# Minibinder interface with a bacterial DUF5615 domain-containing protein

Target, a DUF5615 domain-containing protein from Bacteria: MLPPLVADIDIAVSVIQFLRAQGVDVVAGREESWNRYEDRDILREAYAMNRFVLTHDSDFGTLAVHEGQTITGIIHLRPGNRPSSEVIANLQVLLNTEIDWTPPLIVVCESGKPPRLRRLTAIDI

Starting binder: MPLTIREVNRLARERGEDLEIRFMEAEDGSRYMLIELLRSGEKFAYRRLPSGRYVRVSVSELPPQ

Predicted starting complex, target first:
Amino acid sequence: MLPPLVADIDIAVSVIQFLRAQGVDVVAGREESWNRYEDRDILREAYAMNRFVLTHDSDFGTLAVHEGQTITGIIHLRPGNRPSSEVIANLQVLLNTEIDWTPPLIVVCESGKPPRLRRLTAIDI
Amino acid sequence: MPLTIREVNRLARERGEDLEIRFMEAEDGSRYMLIELLRSGEKFAYRRLPSGRYVRVSVSELPPQ
């Protein structure tokens, strides 16, 4: 089961509906007043809620890894700009993979590939 | 030498190293996991048993990327 999520504004409505039908707890950026938020603000809000950010945008990972912004986690779906059916199929692979979701964690889901994980351990110690 | 996934996670925390974790499937259906410590480059390979548990194997046993 996926952890509680914040869906970035680039995540399609049909993808959000699919995840909610699977029982995933999703806060959708499309349903909030986040059109004025930068990536840093979205990560800050998600961290305050102890949620993973679901996104197509690689900039979230850059903020966490290279700029050291504190996160609970990120699910980076690649590629973006594809039919929602392909994104959903990619998420189904993720749903069927046994993953230790202990924060902080970055998960990259590329179409046609198993998920790739990065566990951040150098932060706050 | 750490043998379990949990022990590798503990080792990474002690050293301040991020981990990268990849999953692979061979043509015969055998499933593998590779853990790499990103500062040192140290690698730990595991084969997934039918029970769902992992046993450590040589990195040379991994299927081609």

All structures and effects on binding described here are computer predictions, and none comes from an experiment.

## The binder's first helix and first strand

The variant N9A+I21V is a far poorer predicted binder than the starting design. At the start, binder N9 in the first helix only grazes the target's R119, while binder I21 in the first strand lies against the target's L117 and forms a backbone hydrogen bond with it. The variant cannot be placed on the target with confidence. Shortening I21 could loosen the hydrophobic contact beside the paired strands, but the two mutations arrive together and neither can be singled out.

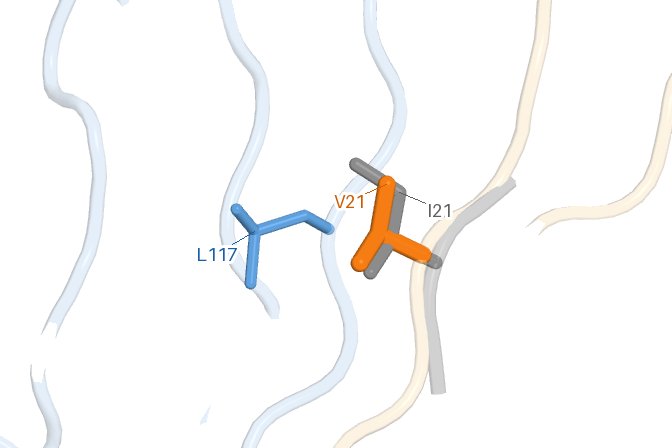
Binder mutation I21V beside target L117, with the old side chain in gray, the new one in orange and target residues in blue. Only one of the repeated predictions is pictured each time, with dashes for its possible hydrogen bonds; a bond that most other predictions lack is treated as absent in the text.

With R6H+L19H, the modelled interface improves. Binder R6 in the helix has no stable partner, whereas H6 rests against the target's D100 and hydrogen bonds to it. In the strand, H19 keeps both the backbone hydrogen bond and the packing that L19 has with target R119. Binder I5 now meets target E98 and binder N9 settles against R119, although binder R13 comes near that same positive residue and binder E17 loses a backbone hydrogen bond to target T121. Closer seating of the helix may explain the gain, but the credit belongs to the pair. This variant becomes the parent sequence, the best design so far, on which the next mutations are made.

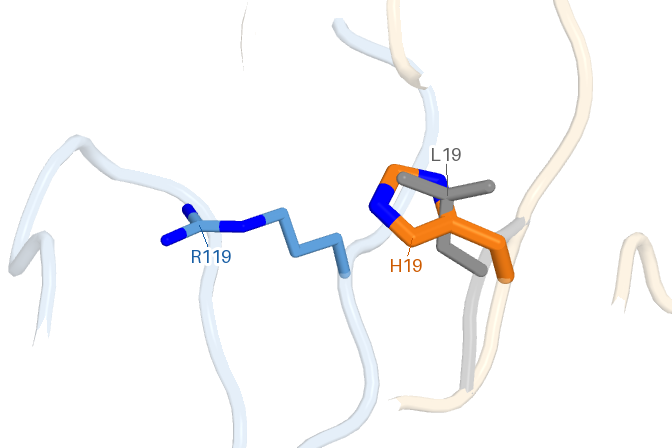
Binder mutation L19H beside target R119.

Predicted affinity decreases with G16S+E20K. In the parent sequence, binder loop residue G16 just brushes target T121, and strand residue E20 lies along target R116 in a salt bridge. Neither S16 nor K20 holds a lasting contact, and the binder docks differently. A lysine facing an arginine replaces attraction with repulsion, which is a plausible cause, though the serine may contribute too.

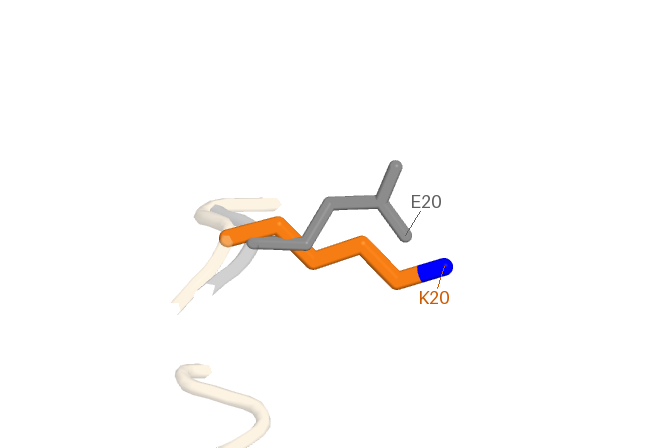
Binder mutation E20K, with the old binder superimposed on the new pose and no target residue near enough to be drawn.

E20V brings a large predicted loss. Valine is short and uncharged, so it cannot reproduce the glutamate's salt bridge to target R116, and no reliable binding mode emerges. Valine generally suits β-strands, which suggests that the problem lies in the missing interaction more than in the binder's fold.

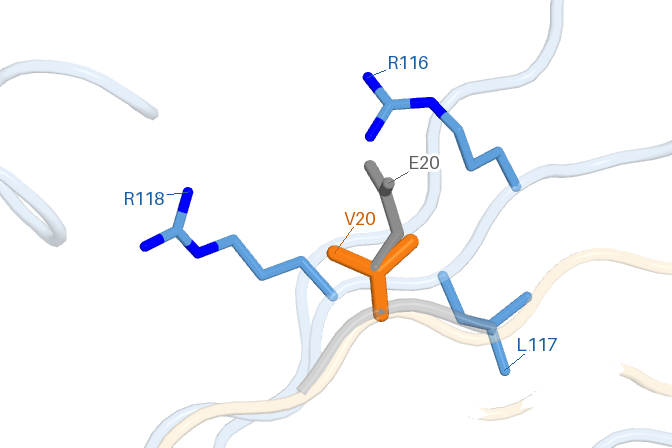
Binder mutation E20V with target R116, L117 and R118.

The modelled interface also deteriorates sharply with E20Q. Glutamine has nearly the size and shape of glutamate and can still form hydrogen bonds, yet the binder's placement again becomes uncertain. This close comparison points to negative charge as what position 20 offers to the arginine-rich target strand.

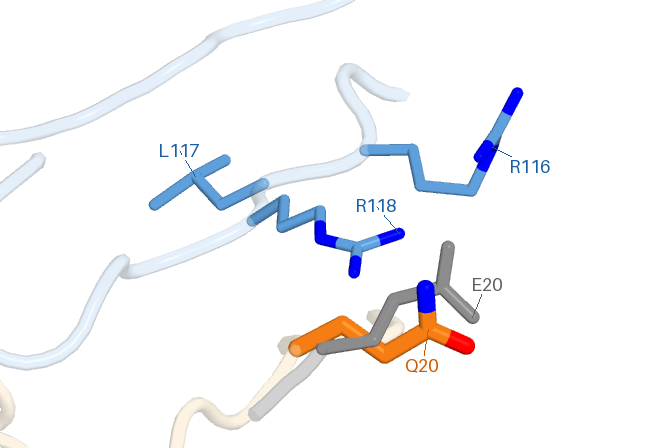
Binder mutation E20Q, superimposed on the earlier design's pose, with target R116, L117 and R118.

## Contacts around the paired strands

N9P is a poorer predicted binder than the parent sequence. Binder N9 sits against the target's D100 and R119, while P9 makes no persistent contact. Other helix residues let go as well: I5 leaves target E98, and H6 loses its packing and hydrogen bond with D100. Binder E17 regains its backbone hydrogen bond to target T121, but this does not make up the difference. Proline lacks the backbone NH that a helix needs, so a local distortion probably accounts for the losses spreading beyond position 9.

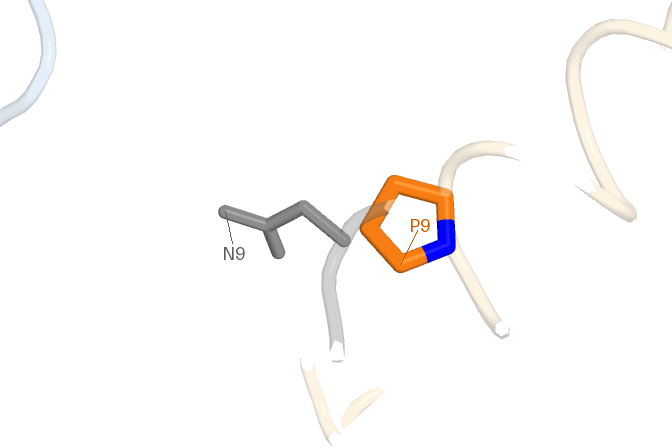
Binder mutation N9P, with the old binder superimposed on the new pose and no target residue close enough to show.

For D18V, predicted affinity decreases steeply. Binder D18, in the loop leading into the first strand, forms a salt bridge with target R118, leans on L120 and hydrogen bonds with T121, including its backbone. A valine side chain can supply neither the charge nor the hydrogen bonds, and the complex has no dependable predicted arrangement. The aspartate appears to anchor this end of the strand pairing.

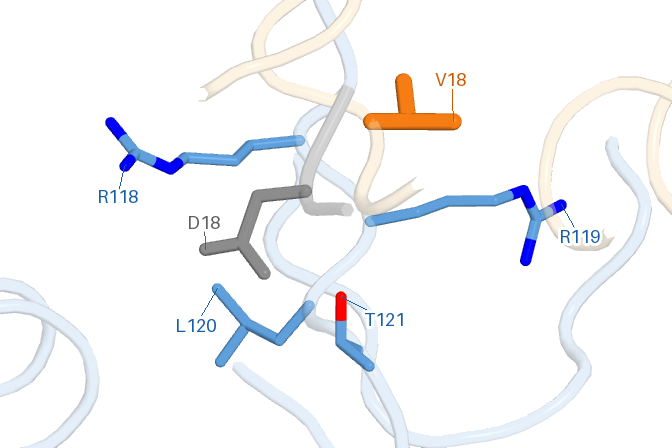
Binder mutation D18V, overlaid on the earlier design's pose, with target R118, R119, L120 and T121.

E20I gives a predicted loss, though a smaller one than valine or glutamine at this position. The salt bridge to target R116 disappears, and the isoleucine instead lies against both R116 and R118. Elsewhere, binder I5 reaches target I99, binder R13 moves away from target R119, and binder R22 stops packing against R116. Arginine has a hydrocarbon stretch on which a nonpolar side chain can rest, and this may partly offset the missing charge. Isoleucine is also larger than valine, which could be why it keeps a defined pose.

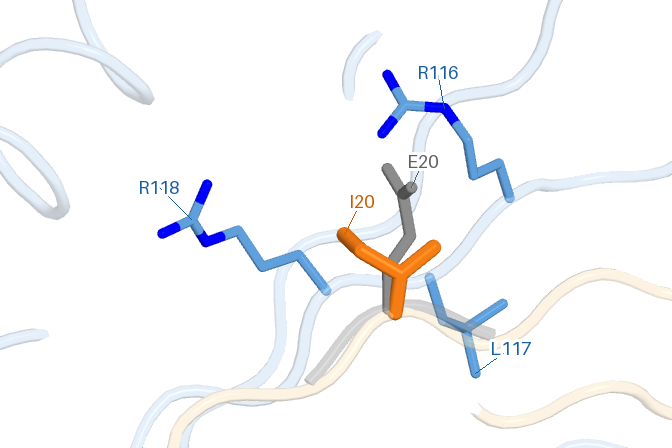
Binder mutation E20I with target R116, L117 and R118.

## The binder's second and third strands

R48G makes a much poorer predicted binder. R48, on the binder's third strand, forms a salt bridge with the target's E98. With glycine there, the binder takes up another pose, in which position 48 merely skims target N81. The salt bridge may help fix the binder's orientation. Glycine also tends to destabilize β-strands, so the loss need not come from charge alone.

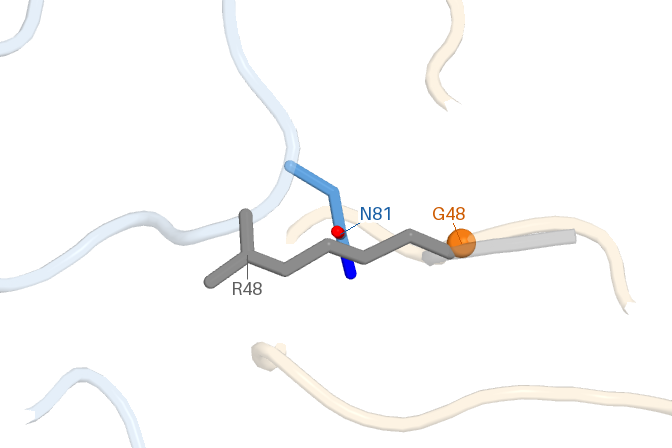
Binder mutation R48G near target N81, with the old binder superimposed on the new pose.

Predicted affinity increases with L37F. Neither leucine nor phenylalanine at this position in the binder's second strand touches the target consistently. The only changes noted at the interface are that binder N9 no longer packs against target R119, nor binder E20 against target R116, so the contacts do not explain the gain. An effect on the binder's internal packing is possible but unproven. F37 joins H6 and H19 in the parent sequence.

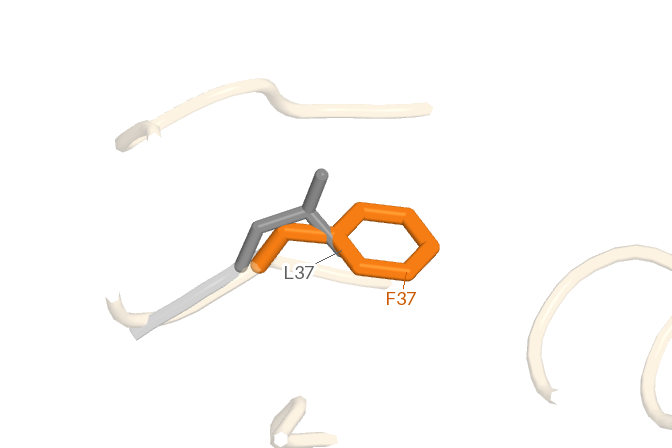
Binder mutation L37F, with no target residue close enough to be drawn.

## The binder's loops and the flanks of the site

The modelled interface deteriorates greatly with E17K+L38Y. Both positions lie in binder loops: E17 has only a glancing contact with target T121, and L38 rests on target R118. The variant has no trustworthy pose. Lysine reverses a charge near a positive stretch of the target, and tyrosine puts a larger ring against R118, so either mutation could be responsible.

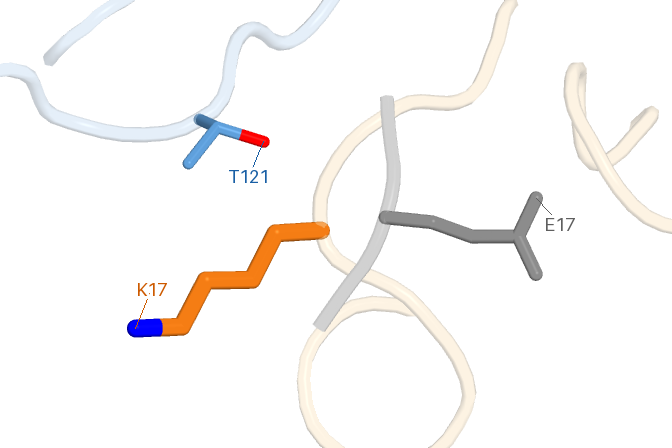
Binder mutation E17K beside target T121.

E17R on its own causes a large predicted loss, again leaving the binder without a well-defined position. The faint contact between binder E17 and target T121 is too little to explain this. A longer-range effect is plausible, since the target strand carries R116, R118 and R119 and the mutation makes the approaching loop more positive. The glutamate might also support the loop's own shape.

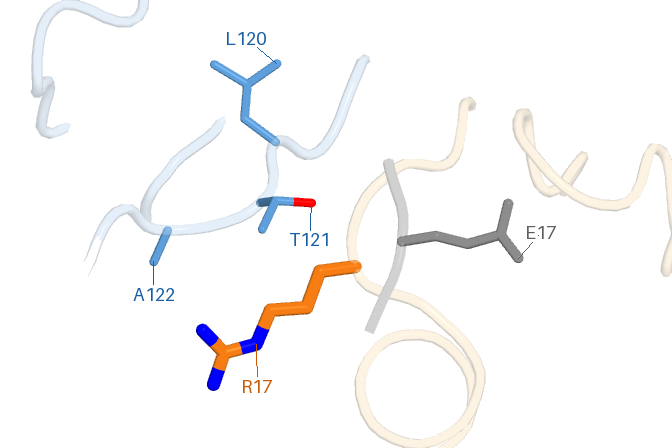
Binder mutation E17R with target L120, T121 and A122.

With D18F, predicted affinity decreases. In the current parent sequence, binder D18 lies against target L120 and hydrogen bonds to the side chain and backbone of T121. Phenylalanine gives up those hydrogen bonds and spreads across target R118, R119 and L120. Binder E20 picks up a salt bridge with R118, while binder L38 loses its contact with that arginine. The ring's broad packing may be why it fares less badly than valine did, but both results suggest that hydrophobic contact cannot replace the aspartate's polar interactions.

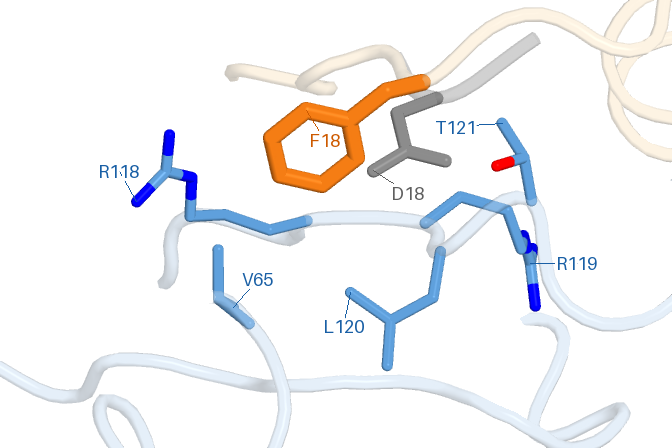
Binder mutation D18F with target V65, R118, R119, L120 and T121.

E17Y+F23E is a far poorer predicted binder. Binder E17 scarcely reaches target T121, while F23, farther along in the first strand, packs against target T97. No confident complex is obtained for the variant. A glutamate at 23 removes an aromatic surface and may bring negative charge near target E98. However, every variant that replaces E17 has suffered a large loss, so F23E cannot be assigned the blame.

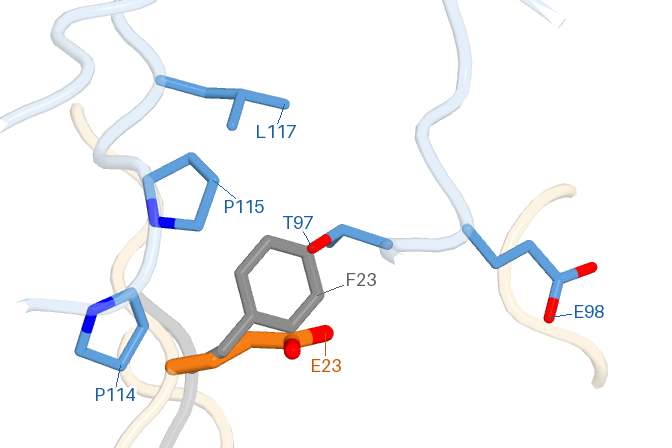
Binder mutation F23E with target T97, E98, P114, P115 and L117.

A large predicted loss follows from I5F+N9E, both in the binder's helix. In the parent sequence, I5 fits against target E98 and I99, and N9 lies on target D100 while hydrogen bonding to R119. The variant has no reliable placement. Phenylalanine may be too bulky for the space that I5 fills, and a glutamate at 9 could be repelled by D100 despite the nearby arginine. Neither mutation is tested alone.

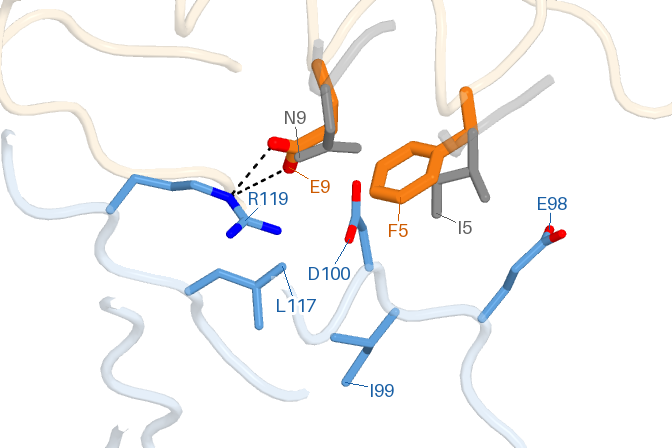
Binder mutations I5F+N9E with target E98, I99, D100, L117 and R119.

## Side chains facing target R118

L38H leaves predicted affinity essentially unchanged. Histidine in this binder loop lies against target R118 just as leucine does, which suggests that the contact tolerates a medium-sized side chain whether polar or nonpolar. The parent sequence keeps L38.

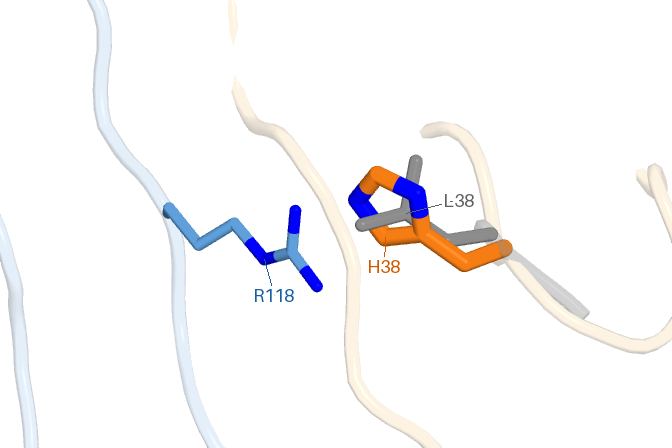
Binder mutation L38H beside target R118.

With E20D, the modelled interface improves. In the current parent sequence, binder E20 packs against target R118, whereas D20 forms a salt bridge with it. Aspartate keeps the negative charge on a side chain one carbon shorter, which probably places the carboxylate better for this arginine. This fits the losses seen with every non-acidic residue tried here, and D20 is carried forward.

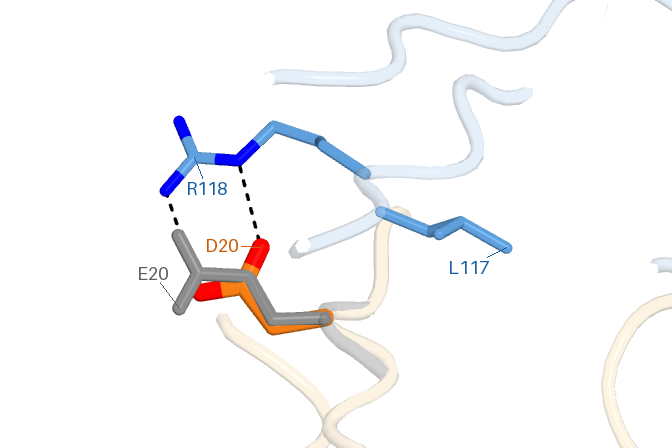
Binder mutation E20D with target L117 and R118.

## The resulting complex

The best design overall is R6H+L19H+L37F+E20D. It is a far better predicted binder than the starting design, and its interface is modelled with confidence.

Final binder: MPLTIHEVNRLARERGEDHDIRFMEAEDGSRYMLIEFLRSGEKFAYRRLPSGRYVRVSVSELPPQ

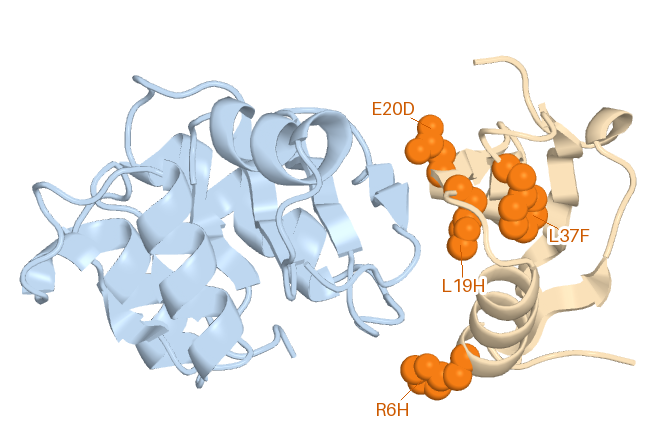
The whole final complex, with the target in pale blue, the binder in pale orange and the side chains that differ from the start as orange spheres.

## What the target wants from a binder

The predictions favor a binder strand that pairs with the target's strand, with backbone hydrogen bonds from binder H19 to target R119 and from binder I21 to target L117. Hydrophobic I21 and F23 cover L117, and F23 also meets target T97, although neither binder position is tested in isolation. The clearest side-chain preferences are acidic: aspartate at binder position 20 for a salt bridge with target R118, aspartate at 18 for hydrogen bonds with target T121, and glutamate at 17 despite its minimal contact.

Along the target's E98 to D100 loop, the models favor an intact binder helix with aliphatic I5 against E98 and I99, H6 hydrogen bonding to D100, and neutral, polar N9 between D100 and R119. Positive charge suits this acidic patch, where binder R13 pairs with D100 and binder R48 with E98. Phenylalanine is favored at binder position 37 without a direct contact, and position 38 accepts leucine or histidine.

The predictions argue against removing the negative charge at binder positions 18 or 20, making position 17 positive, putting proline at 9, and replacing R48 with glycine.